# Mutating a nanobody against a Bacteroidota cupin domain-containing protein

The target was a cupin domain-containing protein from Bacteroidota.

Target sequence: MISKKIIYGCEGRGDAGIPYLTRYTLIQRKTWQLCLHVFHRSDHPDFHDHPWNFWTLVLWRGYIERLPGGKSRRIWPGMLLYRPATHAHWVQLHPIYDRNTQDRAKIGKRLGERTAVTLCLMGRRRRVWGFFTEGSWVTWYNYFIKKGCL

Starting nanobody, numbered sequentially rather than by an antibody scheme: QVQLQESGGGLVQAGGSLRLSCAASGGISDNYITGWFRQAPGKEREFVAASDGALDTTYYADSVRGRFTISRDNAKNTVYLEMNSLKPEDTAVYYCAALSEWDGFPYLPKGDFFWGQGTQVTVSS

Co-folded model of the target and the binder:
Amino acid sequence: MISKKIIYGCEGRGDAGIPYLTRYTLIQRKTWQLCLHVFHRSDHPDFHDHPWNFWTLVLWRGYIERLPGGKSRRIWPGMLLYRPATHAHWVQLHPIYDRNTQDRAKIGKRLGERTAVTLCLMGRRRRVWGFFTEGSWVTWYNYFIKKGCL
Amino acid sequence: QVQLQESGGGLVQAGGSLRLSCAASGGISDNYITGWFRQAPGKEREFVAASDGALDTTYYADSVRGRFTISRDNAKNTVYLEMNSLKPEDTAVYYCAALSEWDGFPYLPKGDFFWGQGTQVTVSS
């Protein structure tokens, strides 16, 4: 059975009603699952790692993968990527700019972000994941407690 | 929907032991991550221990490692925290928590995280 979940922000960040990602779980097993992800917004720019190893196939538009050390990588539709659970990143969607306005004050104004769609194969959960903030790694639960999201 | 009820708190002398229980109505499957958090007066809530049924693993905060043991009894839908060698700094309200899904994204699925009402643990010197 295919299930759908929409992941929103939280009250502590002031975005509780704003969608981040829609997940369609296509196949779920004890040690792996296959999901379709529709990204509505970029990740929060704190780098995070993951509880599982995963493969991502980018189906629509793609994104910029931000990496520690000021590095980034453009991820195009059709790319198939493997990432270990320890891989740290945040996903930035491509911005939408107003390029058709006659109003010079609005030329290049950011209008939003381009929705991206991926197919994600995730392995078993194998570790506690978290965020890299201010030179240290913080578990996801401590991170969200500090943000007022738990 | 899962509802959680803690019990087993109380007053105990330093060096003593206490066992907390968390009864879950609505059932706890192997796909739940269940755990314990605590909050001392004037401090932020902090992680204590968690049991991941899908990974058959447990996790502990450094401050309690070796002294506390988390376990679960699926037949009774109950999660336990065995606390040994208690110290005055363990004094806090202890909360049971459960998360029904874990997706690893940098946003928390608000509707899948459940908290109990808390039970007071006081460790006298």
């Amino acid at each position: 059975m295919i299930s759908k979940k929409i992941i929103y922000g939280c009250e502590g960040r002031g975005d509780a009603g704003i969608p981040y990602l829609t997940r369609y779980t296509l196949i779920q097993r004890k040690t792996w699952q296959l999901c379709l992800h529709v990204f509505h917004r970029s990740d929060h720019p704190d780098f995070h790692d993951h509880p599982w190893n995963f493969w991502t196939l980018v189906l629509w538009r793609g994104y910029i993968e931000r990496l520690p050390g000021g590095k980034s990588r453009r991820i195009w539709p059709g790319m198939l990527l493997y990432r270990p659970a320890t891989h740290a990143h945040w996903v930035q969607l491509h911005p939408i700019y107003d390029r058709n306005t006659q109003d010079r004050a609005k030329i290049g104004k950011r209008l939003g972000e381009r929705t991206a769609v991926t197919l994600c194969l995730m392995g078993r959960r194998r570790r506690v994941w978290g965020f890299f903030t201010e030179g240290s790694w913080v578990t996801w639960y401590n991170y969200f407690i500090k943000k007022g999201c738990l | 929907q899962v509802q959680l009820q803690e019990s087993g708190g109380g007053l105990v002398q330093a060096g003593g032991s206490l066992r907390l229980s968390c009864a879950a109505s609505g059932g706890i499957s192997d796909n739940y991550i269940t755990g314990w958090f605590r909050q001392a007066p004037g401090k932020e809530r902090e992680f204590v221990a968690a049991s991941d049924g899908a990974l058959d693993t447990t996790y502990y905060a450094d401050s309690v490692r070796g002294r506390f043991t988390i376990s679960r009894d699926n037949a009774k839908n109950t999660v336990y925290l065995e606390m040994n060698s208690l110290k005055p700094e363990d004094t806090a309200v202890y909360y049971c928590a459960a998360l029904s899904e874990w997706d690893g994204f940098p946003y928390l699925p608000k509707g899948d995280f459940f908290w109990g009402q808390g039970t007071q643990v006081t460790v006298s010197s």

All structures and binding outcomes described here were computed, not measured.

## Trial 1: Lys110Leu

The mutation Lys110Leu was examined, and predicted binding was essentially unaffected. In the binder's CDR3, Lys110 had only grazed target Glu11, and leucine made equally slight contact with target Gly9 and Cys149. The position appeared peripheral, and the starting design remained the parent sequence.

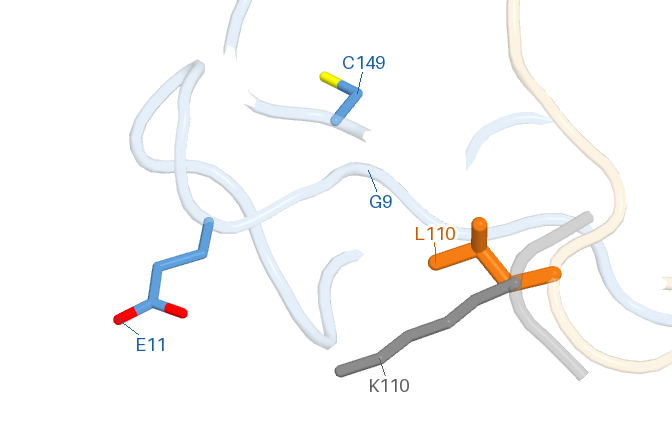
Lys110Leu near target Gly9, Glu11 and Cys149, with the old side chain in gray, the new one in orange and target residues in blue. Throughout, dashed lines are the polar contacts of just the one model drawn; the description keeps to bonds found in a majority of the models.

## Trial 2: Asp103Ser

Taken alone, the Asp103Ser variant was predicted to bind about as tightly as the parent sequence. Serine gave up the salt bridge from this CDR3 position to target Arg23, but binder Trp102 gained a backbone hydrogen bond to the same arginine, which may have compensated. Asp103 was retained.

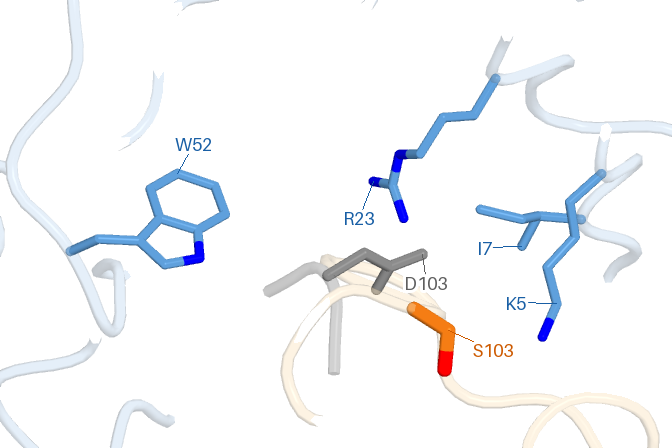
Asp103Ser with target Lys5, Ile7, Arg23 and Trp52.

## Trial 3: Leu55Val/Tyr107Leu

Carrying Leu55Val/Tyr107Leu, the binder was predicted to bind far less readily. Leu55 in CDR2 had rested against target Arg125 and Arg126. Tyr107 in CDR3 had lain against target Gly9, Tyr20, Arg41 and Asp43 and hydrogen-bonded to the backbone of target Ser42. The variant could not be placed reliably on the target, so its contacts offered no explanation, and both mutations were discarded.

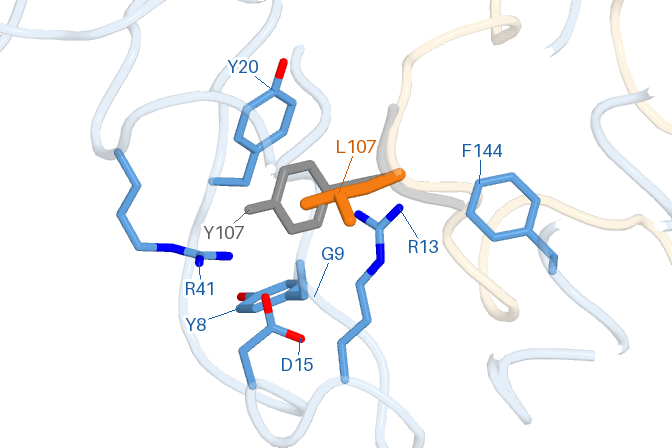
Tyr107Leu with target Gly9, Arg13, Asp15, Tyr20 and Arg41.

## Trial 4: Trp102Glu

With Trp102Glu applied, predicted binding was maintained. The CDR3 tryptophan had leaned on target Arg125, whereas glutamate only brushed target Arg23 and Gln28, forming no salt bridge. Binder Leu55 also lost contact with Arg125. The large ring seemed dispensable at this stage, but replacing it brought no advantage and Trp102 stayed.

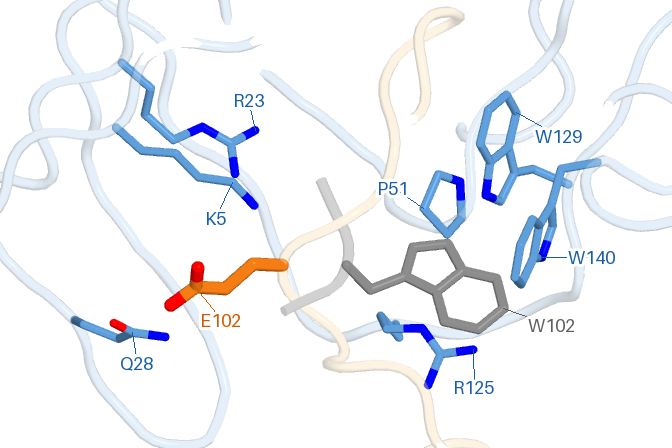
Trp102Glu with target Arg23, Gln28 and Arg125.

## Trial 5: Asp52Gly

With Asp52Gly, the binder's modelled hold on the target was little changed. The CDR2 aspartate had formed a salt bridge with target Arg125, and glycine made no lasting contact. Such an ion pair can contribute little overall, because both charges must shed water to form it. The mutation was not adopted.

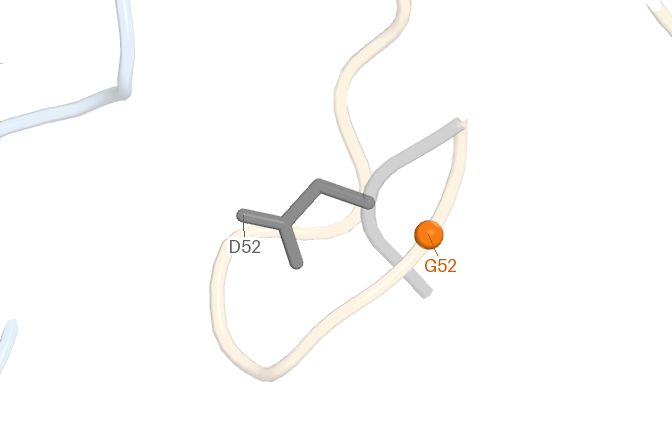
Asp52Gly, with the old binder laid onto the new pose and no target residue close enough to be drawn.

## Trial 6: Leu55Val

Leu55Val left the binder about as potent as the parent sequence in predicted binding. The shorter valine lost leucine's packing against target Arg125 and Arg126, keeping only a glancing contact with Arg125. Because this was tolerated, the large loss in trial 3 probably arose from Tyr107Leu or from the combination. Leu55 was retained.

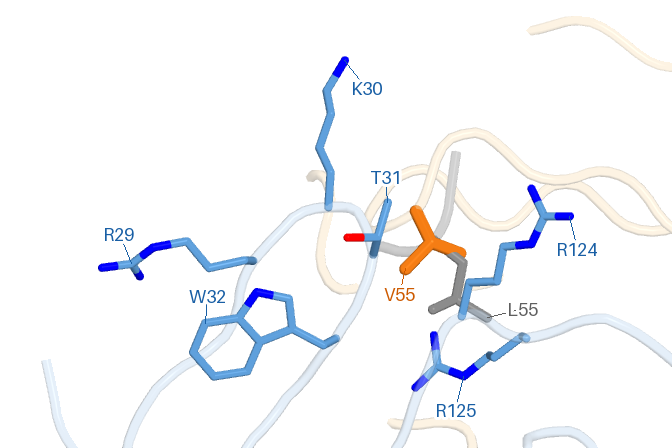
Leu55Val with target Trp32, Arg124 and Arg125, the old binder laid onto the new pose.

## Trial 7: Tyr59Ile

When Tyr59Ile was examined, computed binding was essentially unaffected. This CDR2 position traded contact with target Val128 for contact with target Tyr141, while binder Asn31 gained a backbone hydrogen bond to target Arg125. One hydrophobic contact apparently served as well as the other, and the parent sequence stood.

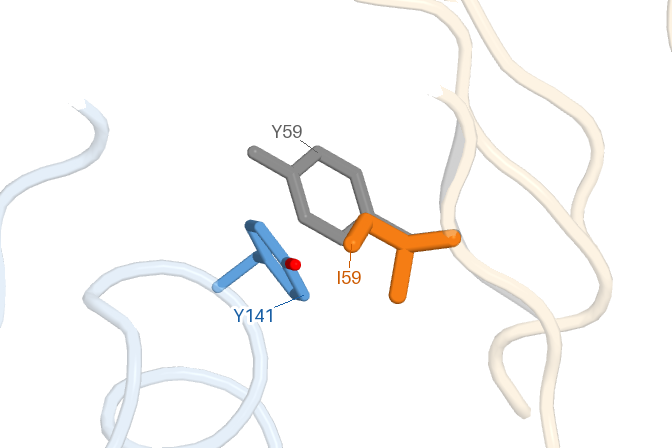
Tyr59Ile beside target Tyr141, with the old binder laid onto the new pose.

## Trial 8: Glu101Gly

On its own, the Glu101Gly variant was predicted to bind more tightly than the parent sequence. The CDR3 glutamate had formed a salt bridge with target Lys5, whereas glycine made no persistent contact, and binder Tyr107 lost its hydrogen bond to target Ser42. These losses did not explain the gain, although glycine's backbone freedom may have let the loop settle more comfortably. The variant became the parent sequence.

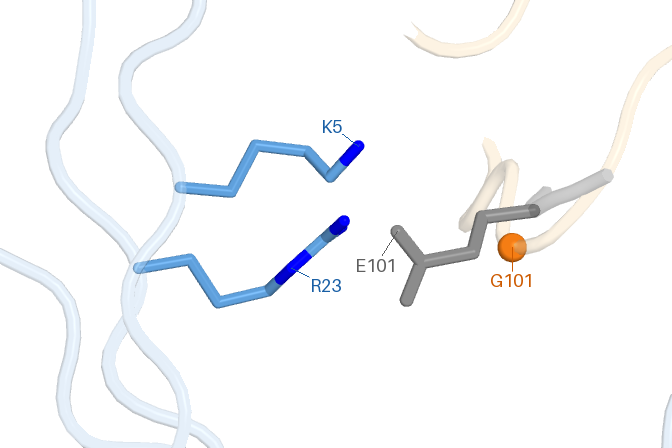
Glu101Gly with target Lys5 and Arg23.

## Trial 9: Tyr107Glu

Bearing Tyr107Glu, the binder was predicted to bind the target more readily. The CDR3 tyrosine had lain against target Gly9, Tyr20, Arg41 and Asp43. Glutamate kept the Tyr20 contact, formed salt bridges with target Arg13 and Arg41, and hydrogen-bonded to target His44. Binder Lys110 also paired with target Glu11.

The basic partners evidently outweighed the like charge of nearby target Asp15. A preference for polar groups here would also fit trial 3, since leucine offered neither a hydroxyl nor a carboxylate. Tyr107Glu was carried forward.

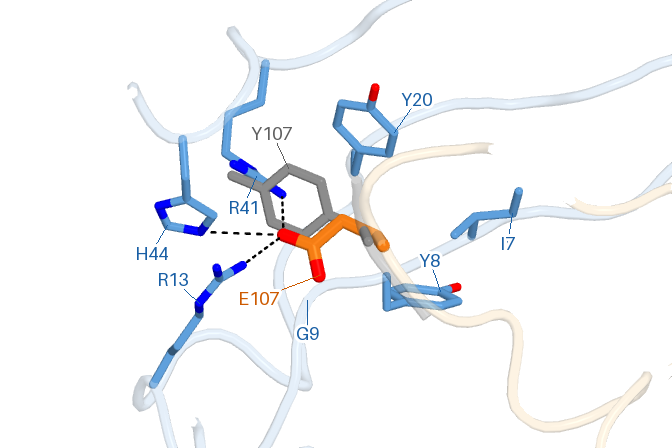
Tyr107Glu with target Arg13, Tyr20, Arg41 and His44.

## Trial 10: Gly104Leu

With Gly104Leu in place, predicted binding was enhanced. Glycine in CDR3 had merely skimmed target His50, Pro51, Trp52 and Trp129, whereas leucine nestled against target Pro51, Trp129 and Trp140. It probably filled a hydrophobic hollow that glycine had left empty. Other contacts rearranged: binder Asn31 gained a hydrogen bond to target Arg125, and binder Leu99 parted from Trp140. The mutation joined the parent sequence.

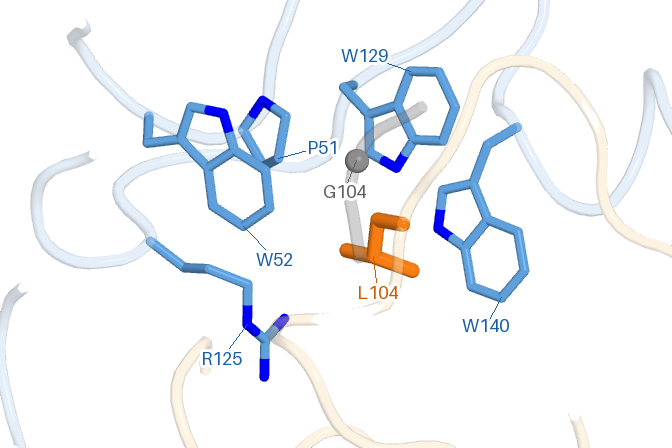
Gly104Leu with target Pro51, Trp52, Trp129 and Trp140.

## Trial 11: Phe105Leu

With Phe105Leu, the binder's predicted grip on the target was about the same. Both side chains at this CDR3 position lay against target Ile7, Leu21 and Arg23, suggesting that the site needed hydrophobic bulk more than an aromatic ring. Phe105 was kept.

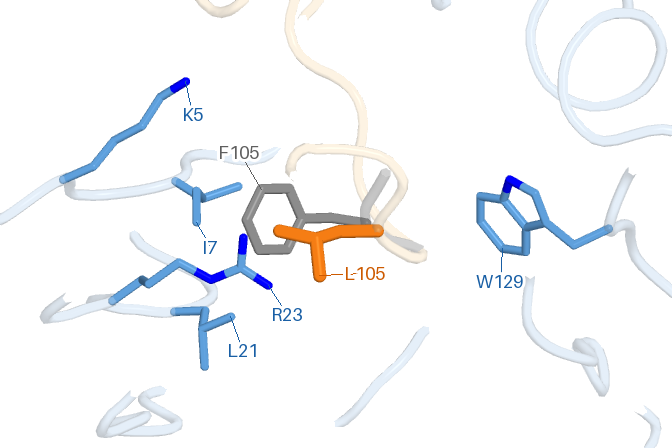
Phe105Leu with target Ile7, Leu21 and Arg23.

## Trial 12: Ser29Phe/Pro109Ser

Ser29Phe/Pro109Ser rendered the binder more potent than the parent sequence in predicted binding. Position 29 in CDR1 made no sustained target contact as either residue. In CDR3, Pro109 had touched target Tyr8, and serine instead met target Cys10. Binder Leu55, Leu99 and Trp102 gained packing against target Arg125, Trp140 and Met122, respectively.

Removing proline's backbone constraint may have helped the loop fit, but neither mutation was tested alone, so neither could be given the credit. Both were carried forward.

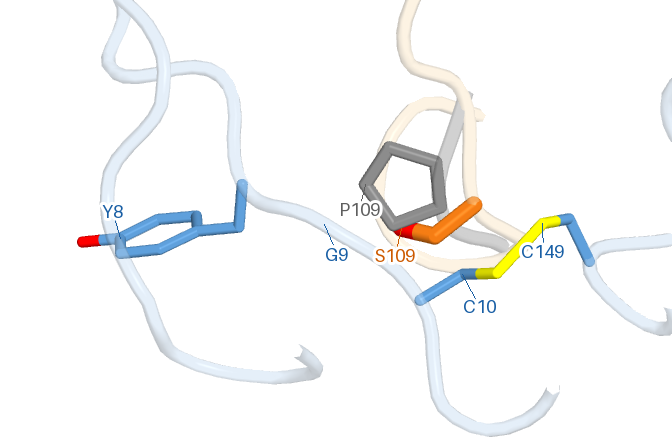
Pro109Ser with target Tyr8, Gly9, Cys10 and Cys149.

## Trial 13: Phe105Leu

Phe105Leu was examined in the new parent sequence, and predicted binding was again essentially unaffected. Leucine kept phenylalanine's contacts with target Ile7 and Arg23 but this time lost target Leu21. Elsewhere, binder Asp30 gained a salt bridge with target Lys30. The smaller hydrophobic residue still seemed adequate, though no better, and Phe105 stayed.

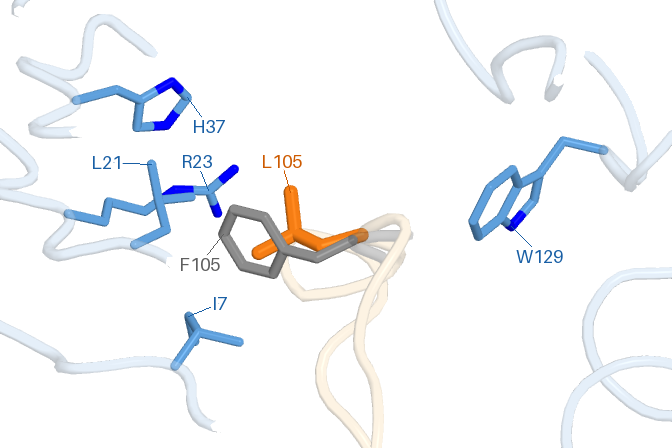
Phe105Leu with target Ile7, Leu21, Arg23 and His37.

## Trial 14: Asp52Ser

Taken alone, the Asp52Ser variant was expected to bind less tightly than the parent sequence. A backbone hydrogen bond replaced the CDR2 salt bridge to target Arg125. The binder also lost hydrogen bonds from Asn31 to Arg125 and from Glu107 to target His44, along with the contact between Ser109 and target Cys10.

Since glycine had been tolerated here, the missing charge alone was an incomplete explanation. Asp52 may have become more useful as the surrounding interface changed, or serine may have disturbed the fit in a way glycine did not. Asp52 was retained.

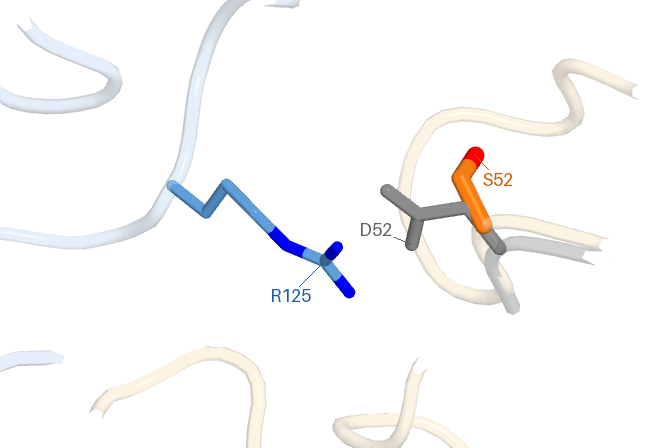
Asp52Ser beside target Arg125.

## Trial 15: Phe113Tyr

Carrying Phe113Tyr, the binder was predicted to bind much as before. This CDR3 ring still rested on target Leu150, and tyrosine added a hydrogen bond to target Tyr141. However, binder Asp112 lost its salt bridge with target Lys5, possibly cancelling any benefit. The mutation was not adopted.

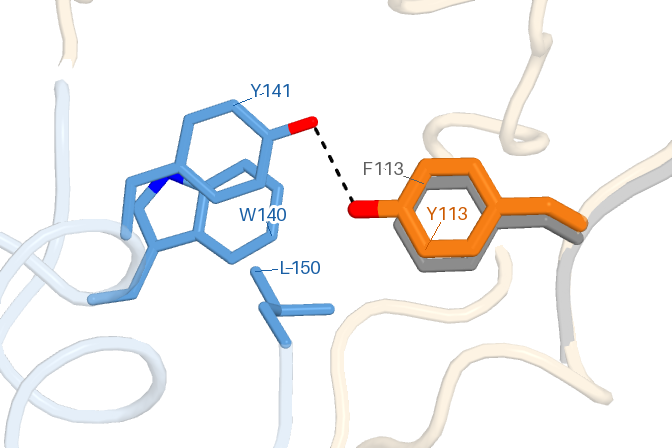
Phe113Tyr with target Trp140, Tyr141 and Leu150.

## Trial 16: Asp52Arg/Leu108Ile

With Asp52Arg/Leu108Ile applied, predicted binding was greatly reduced. In CDR2, arginine lost aspartate's salt bridge to target Arg125 and lay against target Gln28 instead. In CDR3, isoleucine kept leucine's contacts with target Trp140, Phe144 and Leu150. The binder shifted on the target, and its Asn31 lost its hydrogen bonds to Arg125.

Repulsion between the new arginine and Arg125 was a plausible cause, although an effect of the branched isoleucine could not be excluded. Both mutations were discarded.

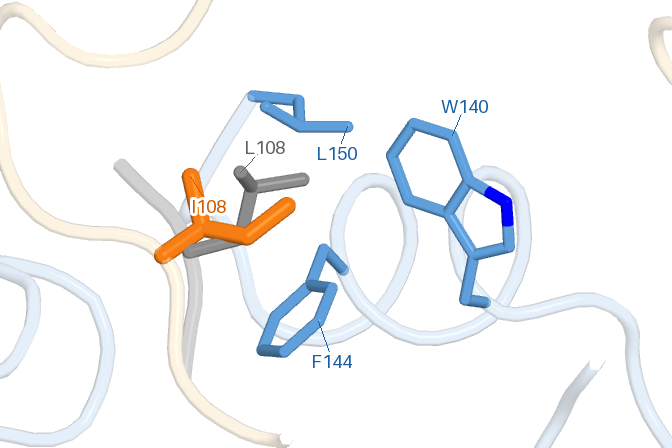
Leu108Ile with target Trp140, Phe144 and Leu150.

## The final design

The best design was the parent sequence established in trial 12, carrying Ser29Phe/Glu101Gly/Gly104Leu/Tyr107Glu/Pro109Ser. It was predicted to bind far better than the starting nanobody, and its interface was modelled with confidence.

Final sequence: QVQLQESGGGLVQAGGSLRLSCAASGGIFDNYITGWFRQAPGKEREFVAASDGALDTTYYADSVRGRFTISRDNAKNTVYLEMNSLKPEDTAVYYCAALSGWDLFPELSKGDFFWGQGTQVTVSS

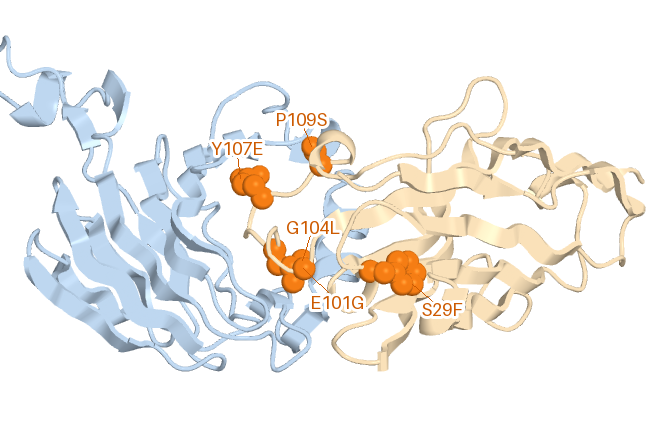
The whole final complex, with the target in pale blue, the binder in pale orange and side chains that differ from the start as orange spheres.

## What the target wants from a binder

The predictions favored a CDR3 that combined hydrophobic packing with well-placed negative charge. Binder position 104 preferred leucine to glycine against target Pro51 and Trp129, and position 105 accepted phenylalanine or leucine beside target Ile7 and Arg23. Position 107 did best with glutamate, facing target Arg13, Arg41 and His44. Binder Pro106 lay against target Tyr20, His48 and Phe131, and Leu108 against target Trp140, Phe144 and Leu150, although neither was varied alone. Glycine was favored at binder position 101, as was the pairing of Phe29 with Ser109.

Outside CDR3, the models favored keeping binder Asp52, which joined Asn31 in holding target Arg125. Serine at position 52 was disfavored, and arginine at 52 and leucine at 107 warranted caution, each having appeared in a double mutant with much weaker predicted binding. Binder positions 55, 59, 102, 103, 110 and 113 tolerated the single substitutions tried. Salt bridges alone were a poor guide, since losing one could raise, lower or preserve predicted binding, depending on its position and surroundings.